# Side-chain substitutions in a nanobody against ribosomal protein eS27

The target is the archaeal small ribosomal subunit protein eS27.

Target sequence: MPQIKQLILTPRSAFLKIKCPKCGMERIVFSHSTHKVYCEGCGELLVIPTGGKAIINSKEIKRVDL

Starting nanobody (both chains are numbered sequentially): QVKLQESGGGLVQPGGSLRLSCASSVPLSSINVMGWYRQAPGKQRELVAGINSRGRTLYADSVKGRFTISRDDAKNTVFLQMNSLTTEDTAVYYCNAIRLRYSRTYDYWGQGTQVTVSS

In silico complex, binder last:
Amino acid sequence: MPQIKQLILTPRSAFLKIKCPKCGMERIVFSHSTHKVYCEGCGELLVIPTGGKAIINSKEIKRVDL
Amino acid sequence: QVKLQESGGGLVQPGGSLRLSCASSVPLSSINVMGWYRQAPGKQRELVAGINSRGRTLYADSVKGRFTISRDDAKNTVFLQMNSLTTEDTAVYYCNAIRLRYSRTYDYWGQGTQVTVSS
């Protein structure tokens, strides 16, 4: 029987619901954002681009089916 | 650039209904996510509802079953139907659009429309 090769899938990009860790303001951000995102309420840096998956500064991150 | 203009806010009694509109200066098909947010006095802005280009929707728990987000691509307009309103729904409601281009995201916000629920 032929050997089945397991495909290694990279994580897919997604939209995320996040909550500012400082003030709690909510917004939707992109998981692979290419630019910094700041909280509109308090100025806290929320999204730090890396060239791939962004670093998300949030205590609550929910992937949304959008 | 994307311009967003909300309308349909106003004063309504508890138990009443309102429909908000958000007109876009570009085709909705060019926008990845449209959303409604609200900010009540003394509170932080919270997500109310979202809709993507394929019609998938998302709602805050506090509005599920009462609010419906929808889109009319021919009118370049997204709607928020709000039923069974309570005083807790009093807020400025903002329309938001997110466009994704080559992994770069662009956010656009309307100026907001006031919704007041009071007897």

All structures and outcomes described here are computed predictions, not laboratory measurements.

## 1. L100M/D107W

In the binder's CDR3, L100 rests against target F30, while D107 forms a salt bridge with target R27 near the like-charged E40. Computed binding goes down sharply, and the starting sequence remains the working design. No reliable pose emerges. Trading a salt bridge for a bulky indole may be costly, but the two effects cannot be separated.

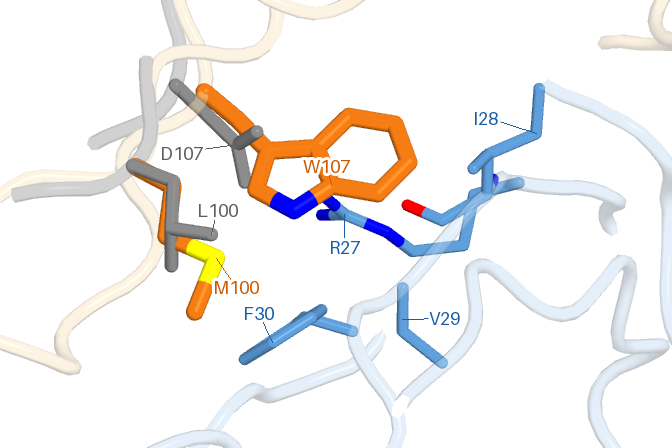
D107W and L100M overlaid on the earlier pose, with old side chains gray, new ones orange, and target R27, I28, V29 and F30 blue. Here and below, any dashes link polar atoms that lie close in one sampled model; some don't hold up in repeat predictions, and the text doesn't count them.

## 2. L58M/S103G

L58 in CDR2 lies against target V64 and L66, and S103 in CDR3 shares a backbone hydrogen bond with target T34. The pair is predicted to stabilize the complex and enters the working design. M58 keeps both hydrophobic partners, whereas G103 only grazes T34. Flexible methionine may fit the patch better, although either substitution could be responsible.

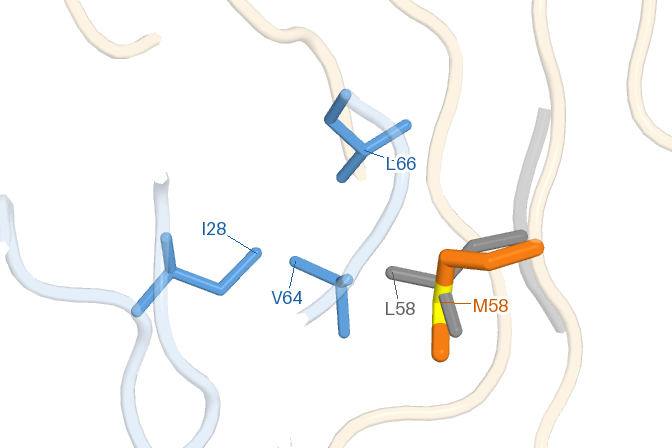
L58M beside target I28, V64 and L66.

## 3. R56N/G103Y

R56 in CDR2 pairs with the charge of target D65, and G103 sits at the edge of target T34. Predicted affinity is much lower, and the binding mode is uncertain. Asparagine cannot keep the salt bridge, and tyrosine may crowd the loop.

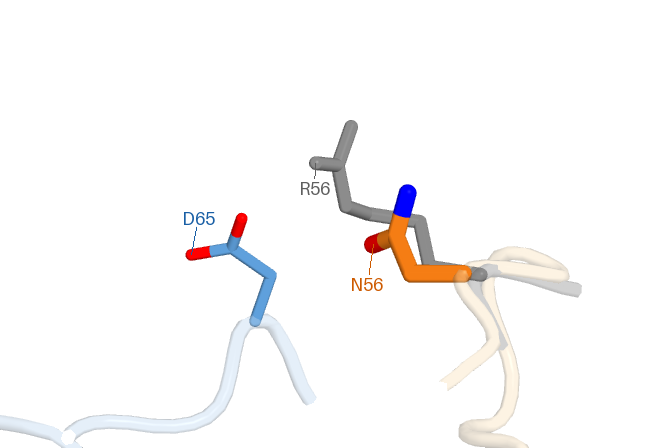
R56N overlaid on the earlier pose, near target D65.

## 4. R104N/D107N

In CDR3, R104 brushes target T34 and D107 pairs with target R27. This design is inferior by the score. The binder shifts: N104 has no steady partner, N107 hydrogen-bonds to the backbone of target V64, and framework Q44 leaves target C23. The lost salt bridge may have helped orient the loop.

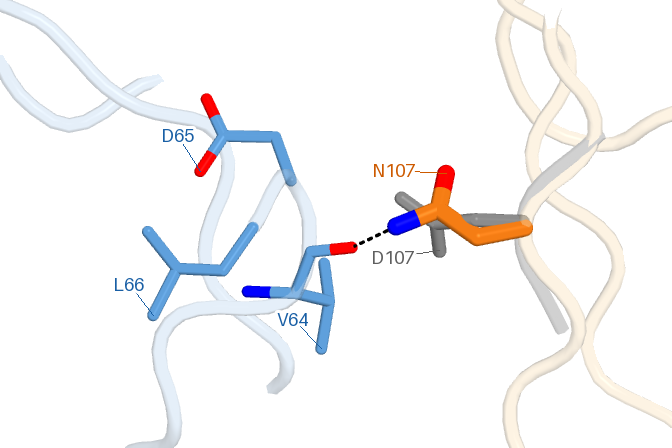
D107N near target V64, D65 and L66, with the old binder overlaid on the new pose.

## 5. T57N/G103N/T105I

T57 in CDR2 and G103 make glancing contact with target L66 and T34, respectively, while T105 in CDR3 leans on target F30. Together the substitutions are predicted to destabilize the complex greatly. Without a dependable pose, the contacts offer no explanation.

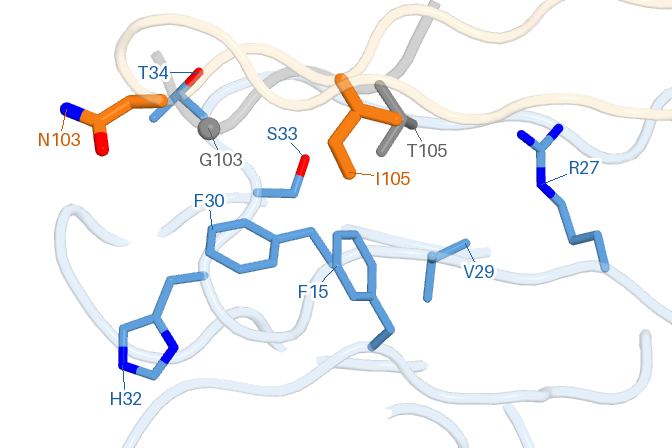
T105I and G103N with target residues including F30, S33 and T34.

## 6. M58I

Binder M58 covers target V64 and L66. With isoleucine, computed binding goes down, and the binder cannot be placed with confidence. Leucine and methionine both fit here, so branching close to the backbone may be the difficulty.

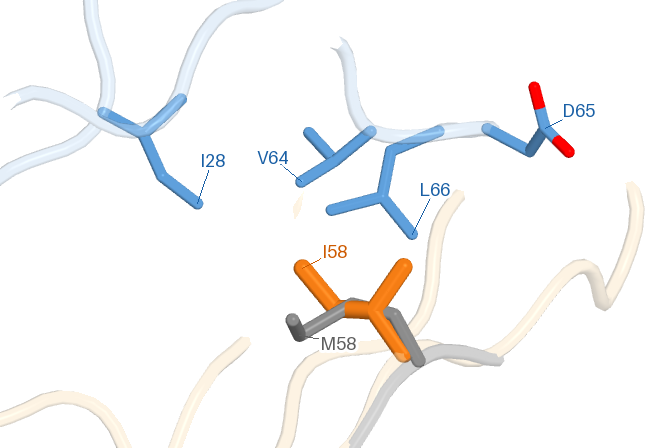
M58I overlaid on the earlier pose, near target I28, V64, D65 and L66.

## 7. N52S

N52 in CDR2 contacts target L66. Predicted affinity is lower with serine. S52 still reaches L66, and binder R56 now lies against it too. The shorter side chain may cover the leucine less well, but the contacts alone do not explain the decline.

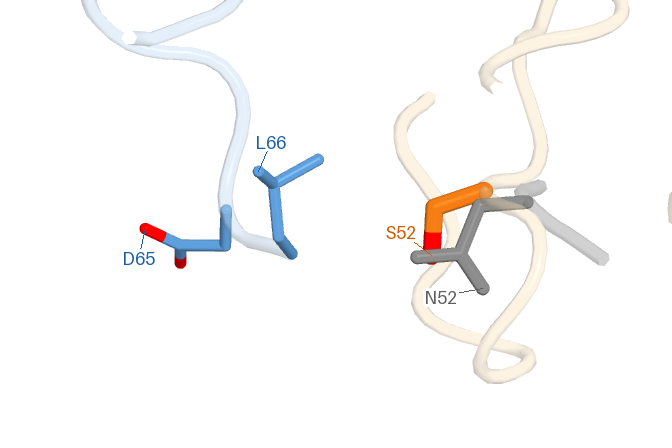
N52S beside target D65 and L66.

## 8. I98W/D107M

I98 in CDR3 nestles against target F15 and I28, while D107 pairs with target R27. By the score this design is far inferior, and no trustworthy pose is found. Tryptophan may overfill the hydrophobic site, and methionine removes the charge pairing.

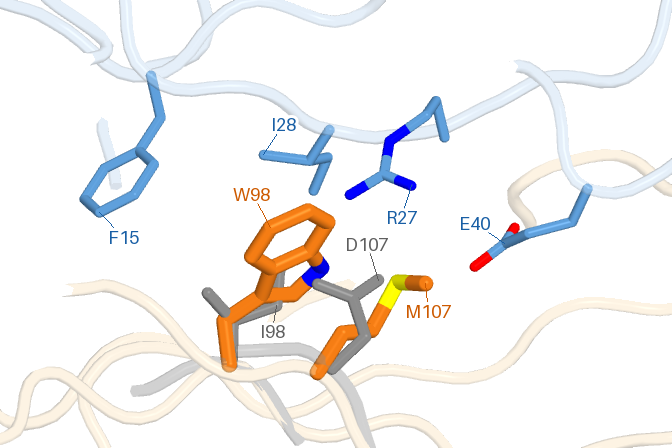
I98W and D107M overlaid on the earlier pose, near target F15, R27, I28 and E40.

## 9. R56T/I98Y/T105V

Binder R56 pairs with target D65, I98 meets target F15 and I28, and T105 touches target F30. Computed binding goes down steeply, leaving the pose unresolved. A lost charge, an oversized ring and a missing hydroxyl are all plausible causes.

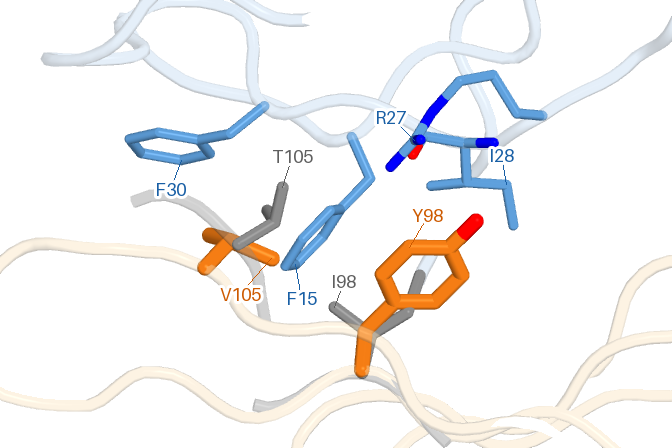
T105V and I98Y overlaid on the earlier pose, near target F15, R27, I28 and F30.

## 10. I98L/Y106G

I98 sits on target F15 and I28, whereas Y106, also in CDR3, has no lasting target contact. Predicted affinity is higher, and this becomes the working design. L98 keeps both partners and adds target V29. Binder T105 gains a hydrogen bond to target S33, and framework W109 gains one to target E40. Leucine's shape may suit this strand surface, though glycine could also let the loop rearrange.

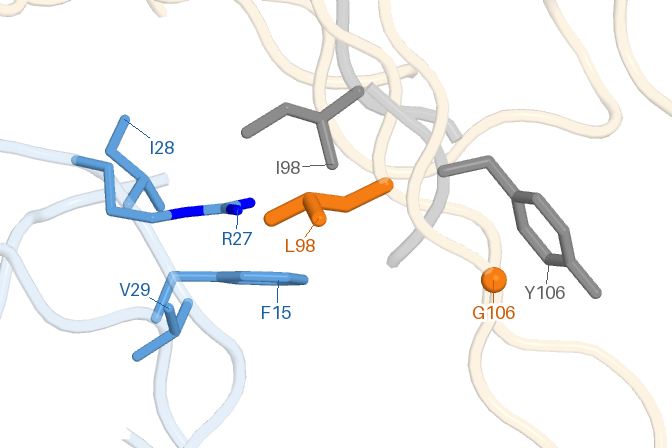
I98L and Y106G with target F15, R27, I28 and V29.

## 11. M58P

Binder M58 lies across target V64 and L66. Proline is predicted to destabilize the complex severely, and no credible pose results. It has less reach than methionine and lacks a backbone NH, so it probably disturbs both the packing and the local fold.

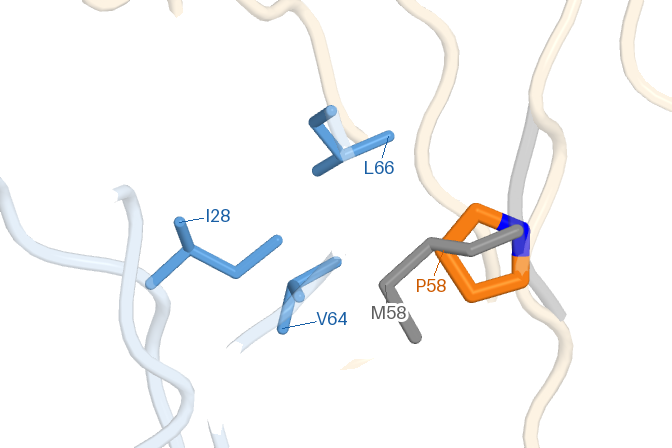
M58P with target I28, V64 and L66.

## 12. L100I/T105Q

In the working design, L100 contacts target F15 and F30, and T105 hydrogen-bonds to target S33, T34 and H35. The new design is inferior by the score. I100 retains both aromatic partners. Q105 turns to the target strand, touching V29 and bonding to the backbone of I28 and F30, which may not repay the lost loop bonds.

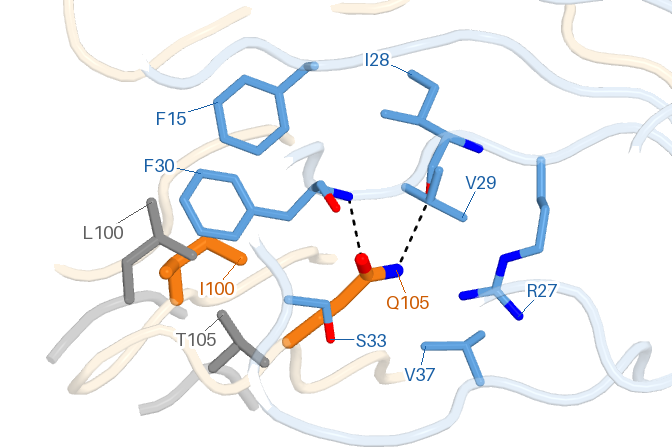
T105Q and L100I with target residues including F15, I28, V29 and F30.

## 13. N52S/T105Q

Binder N52 touches target L66, and T105 engages the target loop from S33 to H35. Computed binding goes down. S52 keeps L66, again joined by binder R56. Q105 bonds to target S33 and the T34 backbone but loses H35. Since N52S is unfavorable alone, glutamine need not account for the decline.

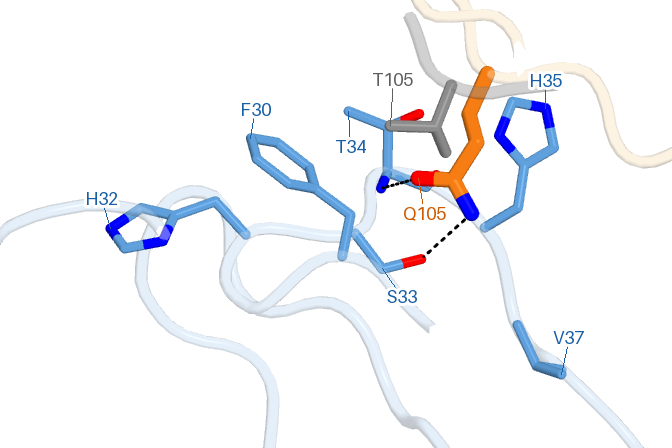
T105Q with target residues including S33, T34 and H35.

## 14. L100I/T105Q/D107S

Binder L100 meets target F15 and F30, T105 holds the target's S33–H35 loop, and D107 pairs with target R27. The combination is predicted to stabilize the complex and becomes the working design.

I100 keeps its partners. Q105 lies along target V29, F30 and V37, bonding to S33 and the F30 backbone. S107 hydrogen-bonds to target E40, and the backbones of binder Y102 and G103 gain bonds to target T34. Only D107S distinguishes this from design 12, so serine makes the difference in this background. It probably succeeds by placing a small hydrogen-bond donor, instead of a negative charge, beside E40.

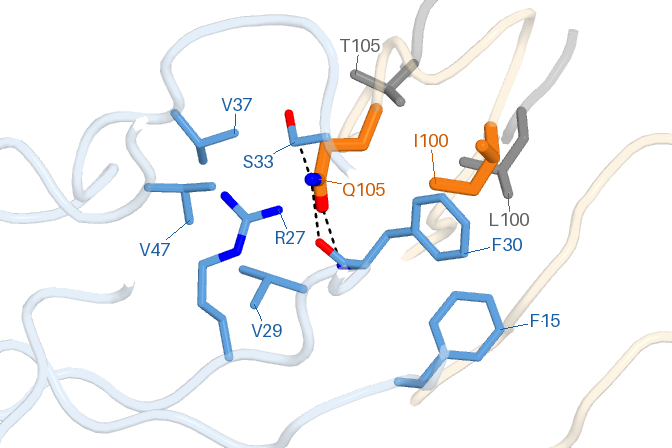
T105Q and L100I near target F15, V29, F30, S33 and V37, with the old binder overlaid on the new pose.

## 15. Q105T

Binder Q105 spans target V29, F30, S33 and V37. With threonine restored, predicted affinity is far lower. The pose shifts, and T105 instead bonds to target K17 and touches V64. Binder Q44 loses target C23, and Y102 and G103 lose backbone bonds to target T34. Threonine serves in earlier designs, so the need for glutamine's reach appears to depend on the accompanying substitutions.

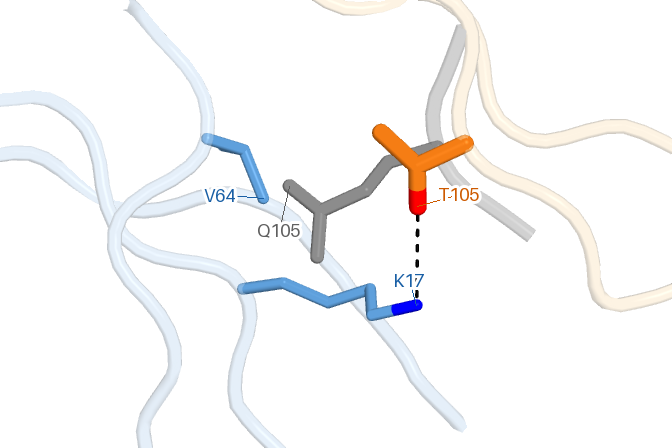
Q105T near target K17 and V64, with the old binder overlaid on the new pose.

## 16. G106Y

G106 in CDR3 makes no persistent target contact. Computed binding goes up when tyrosine returns, and the working design keeps it. Y106 has no steady target partner either, so contacts do not explain the gain, though it may restrain the loop. This hints that I98L drives the improvement in design 10, albeit in a different background.

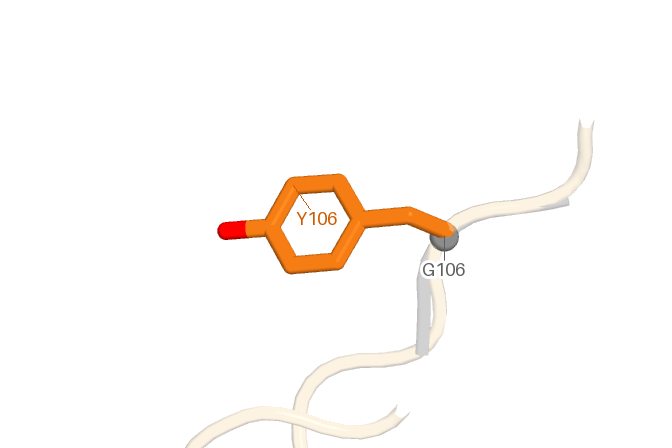
G106Y, with no target residue close enough to be drawn.

## The resulting design and what the target favors

Design 16 is the best overall and is far superior to the start by the score. It carries L58M/I98L/L100I/S103G/T105Q/D107S, and its interface is predicted with confidence.

Final sequence: QVKLQESGGGLVQPGGSLRLSCASSVPLSSINVMGWYRQAPGKQRELVAGINSRGRTMYADSVKGRFTISRDDAKNTVFLQMNSLTTEDTAVYYCNALRIRYGRQYSYWGQGTQVTVSS

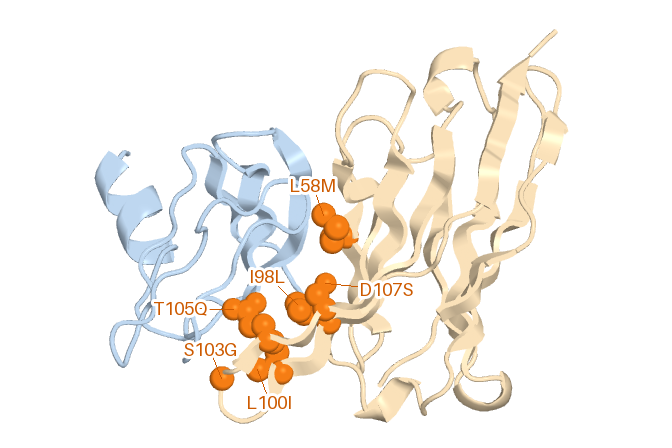
The whole final complex, with the target pale blue, the binder pale orange, and side chains that differ from the start as orange spheres.

The predictions favor medium-sized hydrophobic side chains over the target's nonpolar patches. Binder L98 and I100 cover target F15, I28 and F30, while M58 covers target V64 and L66, with binder V33 and N52 also touching L66. The framework supplies an anchor: Y37, R45 and L47 hydrogen-bond to the target strand at E26 and I28, and Q44 and W109 rest on target M25.

Polar positions in CDR3 are best chosen together. The favored arrangement combines a long amide at 105, reaching target F30 and S33, with a small neutral hydroxyl at 107 beside target E40. The backbone of binder residues 102–104 holds target T34, and tyrosine is preferred to glycine at 106 even without a steady contact.

The predictions argue against isoleucine or proline at binder position 58, serine at 52, and threonine at 105 once I100 and S107 are present. Aromatic rings at 98, bulky residues at 103 or 107, and loss of the R56 charge also warrant caution, although each appears only alongside other substitutions.